# Designing a nanobody against RecO

The target is the DNA repair protein RecO from Bacillota.

Target sequence: MQTADVKVKAVVTRAVPYNESDMIVTLVGVDRGVLTATAKGCLKPRAKLRYAAEPMNFGDYVLSGRNGRYVITECSQIESFSKITTDIEKYYAASLVLETLQKGSREANPDLFILALKTLDTLAYGEEEADDTVRDFLLGFLDISGNGLDFAHCNVCKCDIDSNAYFKDADGIVCEHCRGLDGILIDNVTRAYLAKQSNTTHPLKIKSNILLADFVYMTTGVRISTHYFTEQL

Starting nanobody, numbered sequentially along the chain: EVQLVESGGGLVQAGGSLRLFCAASGFTYRNSFSAWLRQAPGKRREWVALIFRQGTAFYADSVKDRFTISRDNAKNTVSLQMNSLKPEDTAIYFCARDVRSRPFLWGQGTQVTVSS

Modelled complex:
């Protein structure tokens, strides 16, 4: 008689071939964080676990093993988000989400997990543009981590900002008058886009999202290196 | 400005039922992704229920078969029907909804207290 060791609700963030028929799968569990497990035989024709190793797959996983050495014994799929794979811009956006989820979930991080699921749901079934969805995801991650940024109002004087803004580590987003002698410049086009006050061009959306990813790194230590920033040209 | 308002909380005896509501003012998406979370005193915030845009619902094991998430597009609300309530369900319940003007909007929370 075998007893399953771990039951987890998880998203596949990465999968790599292990041998001819197996995959090593990285999972993020809503209440367990990052786990690594082998999906044995999942590449064989008609394998019962063939979808268990697909990136973005969200489901109930049963893992057998101990001390981080797991094998997937069961997978009950809840949502595949497979529609994302038919749109290259959405696929790259989803890859950013999965990377951020994995790197931000060293320990269980339910708020990030829910944000990631919401973002994948938007990419798969929403009408929002991929760049805007990435912006909203990165803003949401900053909020969850306690580093939320408001690009519409100065964090010092509380005035509306309608011009260039500046990021200061201790103060967040500030206006021209409150910046003092330093701060990272956020030009008004980028500021307005990040404040959701205007639309802009695809290249400027990418520039804005690179800036958000920089803020994520500076405040959380999570470095996002996904092809989203380089393959969108 | 869009705001989320939770309601329907209160004091109830074990085994009882409550229905929580989450209304959005201003602007809403039909069939938006929505979630309920909760936080008990001295504990971490935990996830309770989700509903995807396609209507699939999914629940934490601790509430499965007792709680039901649903949405009513005509009333612009998301609800959580809570049956067979236990003292360990005592918490502040928060809704989270995907609304167009914000990346992911949280409500202020509503208190549910289950007495033995």

All structures and binding changes here are computed predictions, not experimental observations.

## Tyr29→Asn + Phe52→Tyr

What follows from a smaller side chain in CDR1 and an added hydroxyl in CDR2? The calculation strongly disfavors the pair. Tyr29 only grazes RecO, but Phe52 rests against target Phe58, Phe81, Leu117 and Asp121. Tyr52 loses Phe81 and Leu117 while reaching Glu79. The hydroxyl may suit this greasy patch poorly, though Asn29 could also contribute.

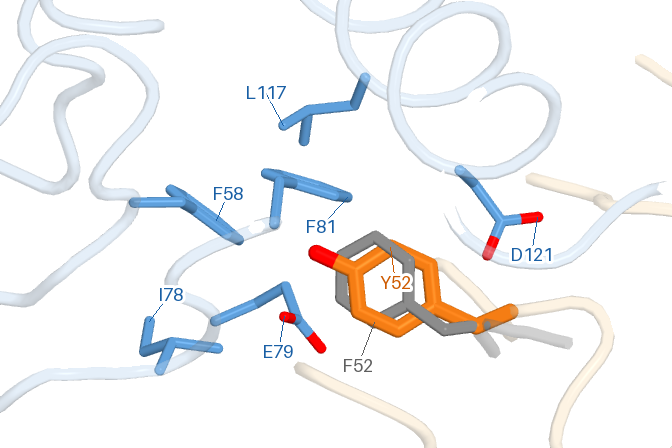
Phe52→Tyr near target Phe58, Phe81, Leu117 and Asp121, with the old side chain gray, the new one orange and target residues blue. Dashes in these pictures mark polar contacts in a single prediction; the text counts only contacts that most of the models share.

## Pro103→Val

Does opening a proline ring in CDR3 matter? The calculation is essentially indifferent. Pro103 lies against target Asp136, Leu139 and Gly140, and its backbone hydrogen-bonds to Lys118. Valine drops that bond and packs against Leu115, Lys118 and Gly140, apparently an even trade.

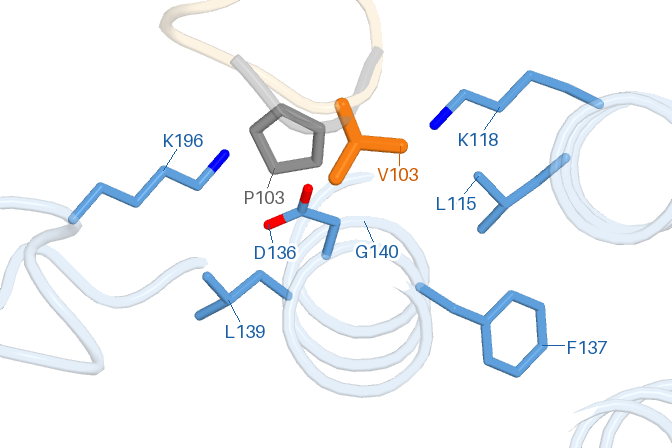
Pro103→Val near target Leu115, Lys118, Asp136 and Gly140.

## Phe33→Trp + Phe52→Leu

How does the nanobody fare with a larger ring in CDR1 and one ring fewer in CDR2? This design is disfavored. Phe33 touches target Ile114, Leu117, Lys118 and Asp121, whereas tryptophan keeps only Ile114 and Lys118. Leu52 retains just Asp121. Neither position now covers Leu117, which may explain the result.

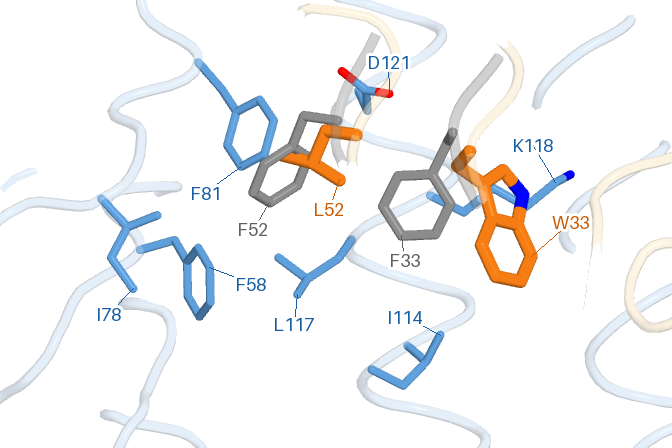
Phe33→Trp + Phe52→Leu near target Phe81, Ile114, Leu117 and Asp121.

## Phe33→Tyr + Phe104→His

Can more polar rings replace phenylalanines in CDR1 and CDR3? The calculation comes down heavily against them. Both original rings pack on target Ile114 and Lys118. Tyr33 keeps only Lys118, and His104 makes no lasting contact, suggesting that this surface prefers nonpolar partners.

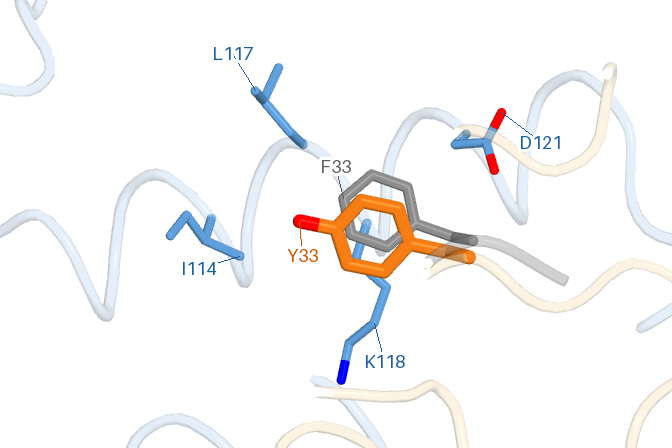
Phe33→Tyr near target Ile114, Leu117, Lys118 and Asp121.

## Arg53→Asp + Arg102→Asp

What if two positive charges turn negative? The reversal is strongly disfavored. In CDR2, Arg53 forms salt bridges with target Asp121 and Glu128 and a hydrogen bond with Thr122. Aspartate loses these and puts a like charge beside Asp121. Position 102 in CDR3 just brushes target Lys196 either way, so position 53 is the likelier cause.

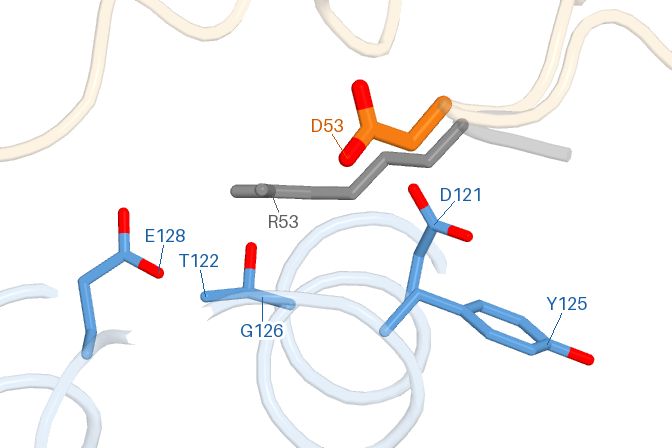
Arg53→Asp near target Asp121, Thr122 and Glu128.

## Phe52→Tyr + Pro103→Leu

How does Tyr52 do alongside a leucine in CDR3? The calculation disfavors this combination. The nanobody shifts, and Tyr52 hydrogen-bonds to target Asp121 but leaves Phe81 and Leu117. Leu103 holds only target Lys118, and framework Arg45 loses its salt bridge to RecO's Asp111. The new hydrogen bond seems too little compensation.

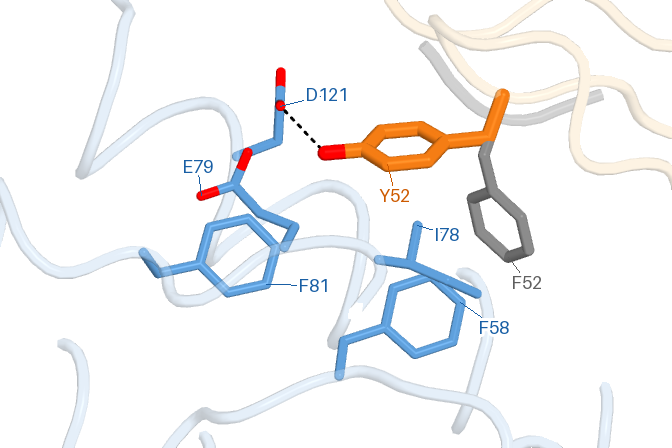
Phe52→Tyr near target Phe58, Ile78, Phe81 and Asp121, with the old binder laid onto the new pose.

## Phe33→Tyr

How much can a single hydroxyl change? On its own, it is strongly disfavored by the calculation. The ring keeps target Ile114 and Lys118 but loses Leu117 and Asp121, and the nanobody's Arg53 loses its salt bridge to Asp121. The site probably has little room for an extra polar group.

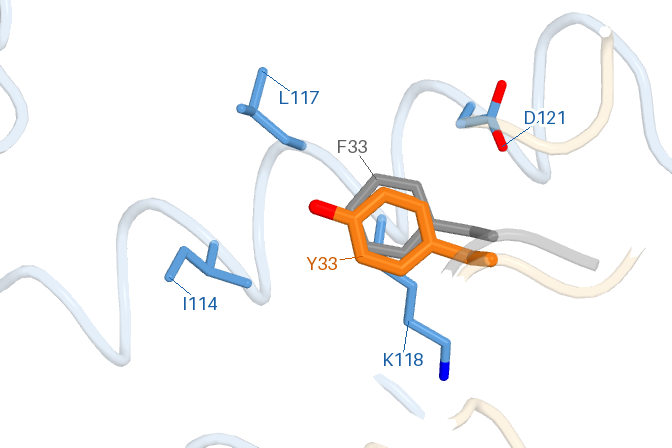
Phe33→Tyr beside target Ile114, Leu117, Lys118 and Asp121.

## Pro103→Ala

What does a mere methyl group do at position 103? Alanine is favored, and this design becomes the template. It only skims target Asp136 and Lys196, giving up proline's packing, while the nanobody's Tyr29 gains a hydrogen bond to RecO's Glu128. The local contacts do not explain the gain, though a small residue may let CDR3 settle more easily.

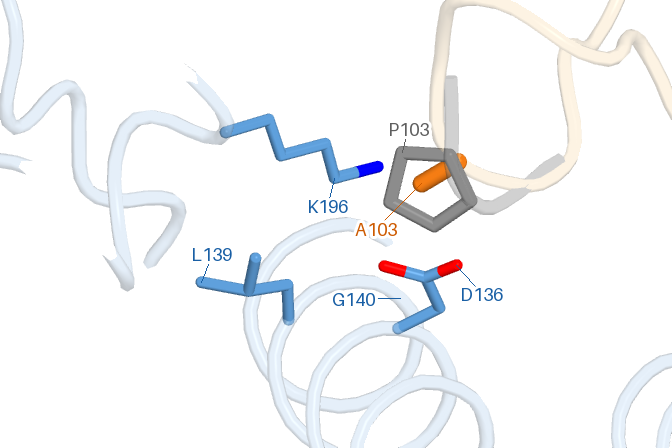
Pro103→Ala near target Asp136, Leu139, Gly140 and Lys196.

## Gln54→Arg + Phe104→Leu

What comes of a new charge in CDR2 and an aliphatic side chain in CDR3? The calculation favors both together, and they join Ala103 in the template. Gln54 simply rests on target Tyr125. Arginine adds a hydrogen bond to it and a salt bridge to Glu79. Leu104 preserves the packing on target Ile114, Leu115 and Lys118. Arg54 plausibly drives the gain, even as neighboring Arg53 loses its bridge to Asp121, but neither substitution is tested alone.

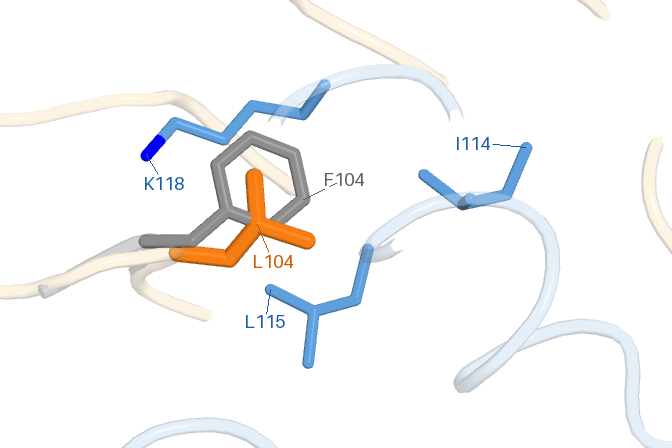
Phe104→Leu against target Ile114, Leu115 and Lys118.

## Asp98→Gly + Leu104→Ser

Can CDR3 manage with two smaller residues? This design is sharply disfavored. Gly98 cannot form aspartate's salt bridge with target Lys118, and Ser104 abandons Ile114, Leu115 and Lys118. The nanobody shifts, and framework Leu37 and Arg45 come away from target Pro110 and Asp111. Either lost CDR3 anchor could be responsible.

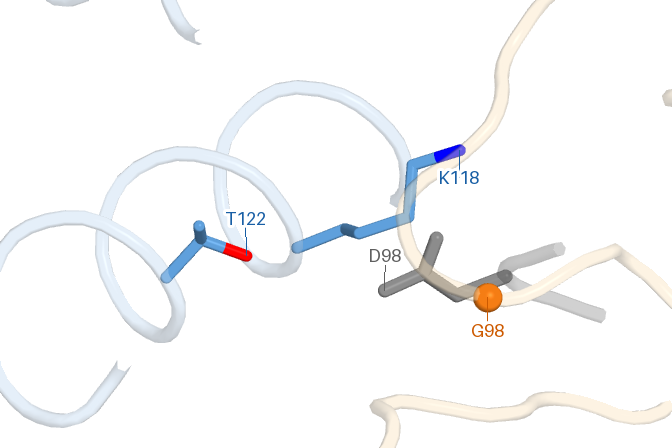
Asp98→Gly near target Lys118 and Thr122.

## Ala35→Val + Arg54→His

What about more bulk in CDR1 with histidine in CDR2? The calculation finds little difference from the template. Val35 packs on target Ile114, which alanine hardly reaches. His54 stays on target Tyr125 and replaces the Glu79 salt bridge with a hydrogen bond. Gains and losses may cancel.

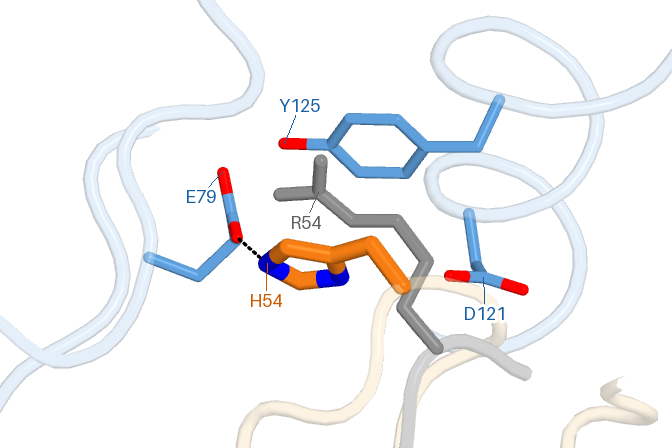
Arg54→His near target Glu79, Asp121 and Tyr125.

## Thr56→Ile

Does a greasier side chain at this CDR2 position make a difference? It is neither favored nor disfavored. Neither threonine nor isoleucine makes steady contact with RecO, so the added hydrophobic surface presumably has nothing to bury against.

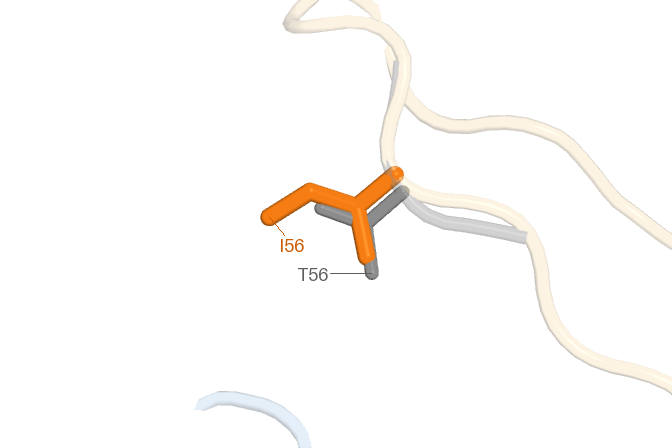
Thr56→Ile, with no target residue close enough to be drawn.

## Ala35→Met + Ala103→Glu

What happens when two alanines give way to long side chains? The calculation strongly disfavors the result. Met35 reaches target Ile114, but the nanobody moves and its Phe33 loses Ile114 and Leu117. Ala103 lies against target Asp136, while Glu103 finds no stable partner. Crowding at 35 and charge repulsion at 103 are both plausible.

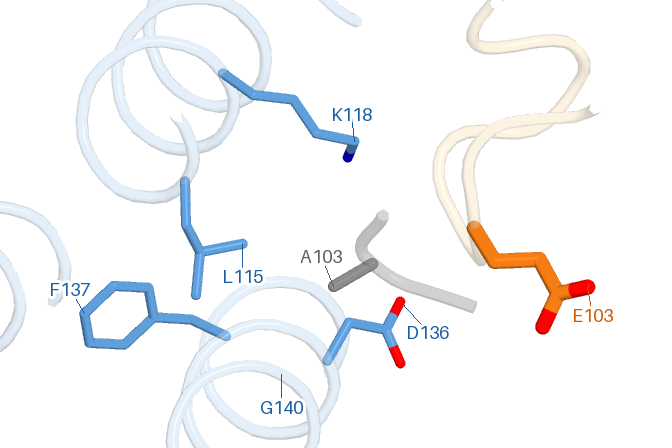
Ala103→Glu near target Leu115, Lys118 and Asp136.

## Val99→Ser + Ser101→Asp

How does a more polar CDR3 fare? The calculation treats it as about neutral. Position 99 has no lasting target contact before or after. Position 101 hydrogen-bonds to target Lys196 through its backbone, which aspartate can do as well as serine.

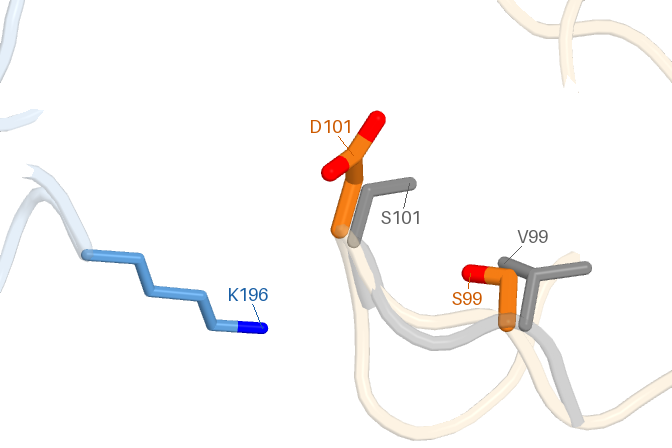
Val99→Ser + Ser101→Asp near target Lys196.

## Phe58→Ser + Arg102→Lys

What is the effect of removing a CDR2 ring and swapping basic residues in CDR3? The pair is favored by the calculation and enters the template. The nanobody's Phe58 touches target Ile78, whereas Ser58 sits against RecO's own Phe58. Lys102 remains peripheral. The nanobody's Phe52 gains target Glu79, and framework Trp106 gains Ile144. Less bulk may allow closer seating, but the two effects cannot be separated.

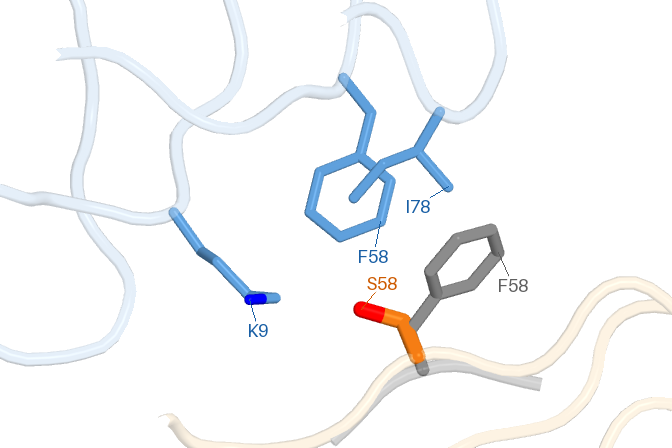
Phe58→Ser near target Lys9, Phe58 and Ile78.

## Arg53→His + Asp98→Glu

Do these two charged positions accept other side chains? The calculation has no clear preference, so the template stays. His53 loses the salt bridge to target Glu128 but keeps the packing on Asp121 and Thr122 and the backbone hydrogen bond to Asp121. Glu98 preserves the bridge to target Lys118, though it nears the like-charged Glu128. A full positive charge at 53 thus seems dispensable here.

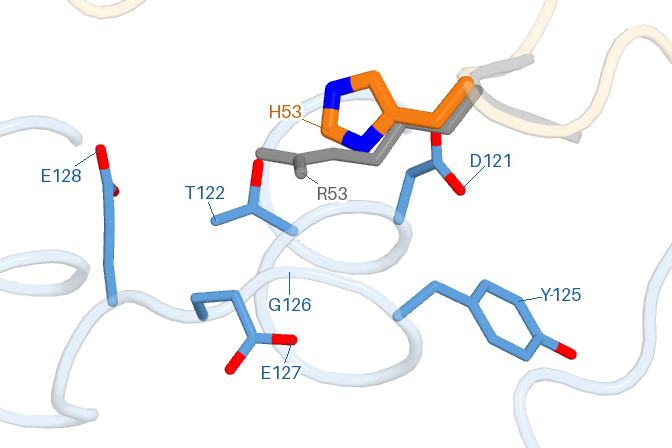
Arg53→His near target Asp121, Thr122 and Glu128.

## Ser32→Pro + Phe52→Leu

How does Leu52 fare with a proline in CDR1? The calculation rates the design about level, and neither substitution is kept. Position 32 stays clear of RecO. Leu52 loses target Phe58 and Phe81 but holds Leu117, while the nanobody's Leu50 picks up Phe58 and Leu117. That cover may explain why leucine is tolerated here, unlike in the design with Trp33.

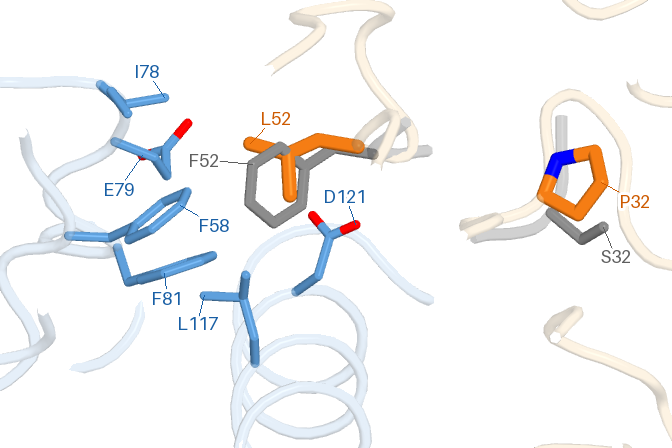
Ser32→Pro + Phe52→Leu near target Phe58, Phe81 and Leu117.

## What RecO wants from a binder

The best design carries Gln54→Arg + Phe58→Ser + Arg102→Lys + Pro103→Ala + Phe104→Leu. The calculation strongly favors it over the starting nanobody and models its interface with confidence.

Final sequence: EVQLVESGGGLVQAGGSLRLFCAASGFTYRNSFSAWLRQAPGKRREWVALIFRRGTASYADSVKDRFTISRDNAKNTVSLQMNSLKPEDTAIYFCARDVRSKALLWGQGTQVTVSS

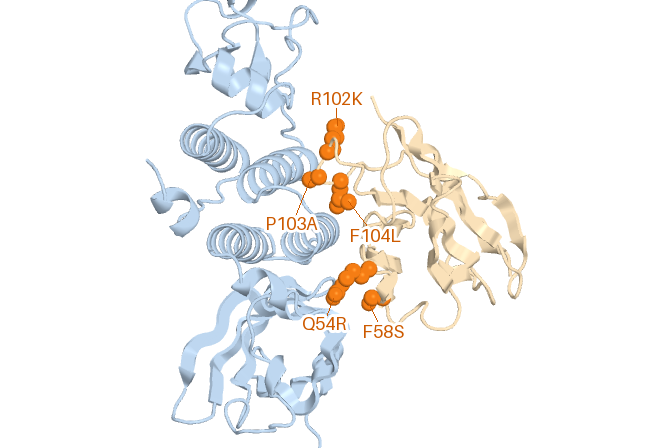
The final complex, with the target pale blue, the binder pale orange and side chains that differ from the start as orange spheres.

The predictions favor a nonpolar center over target Ile114, Leu115 and Leu117: phenylalanine at nanobody position 33, phenylalanine or sometimes leucine at 52, and leucine or phenylalanine at 104. Framework Leu37, Arg45, Trp47 and Trp106 extend the modelled interface, though none is varied.

Around that center, they favor an acid at 98 for target Lys118, and arginine or histidine at 53 and 54 for the region around target Asp121, Glu128 and Glu79. Small residues suit 103 and, in the one pairing tested, 58.

The calculation argues most directly against tyrosine at 33. Designs with tyrosine at 52, a polar residue at 104, an acid at 53 or 103, tryptophan at 33, methionine at 35 or glycine at 98 are also disfavored, although each of these comes with a second substitution.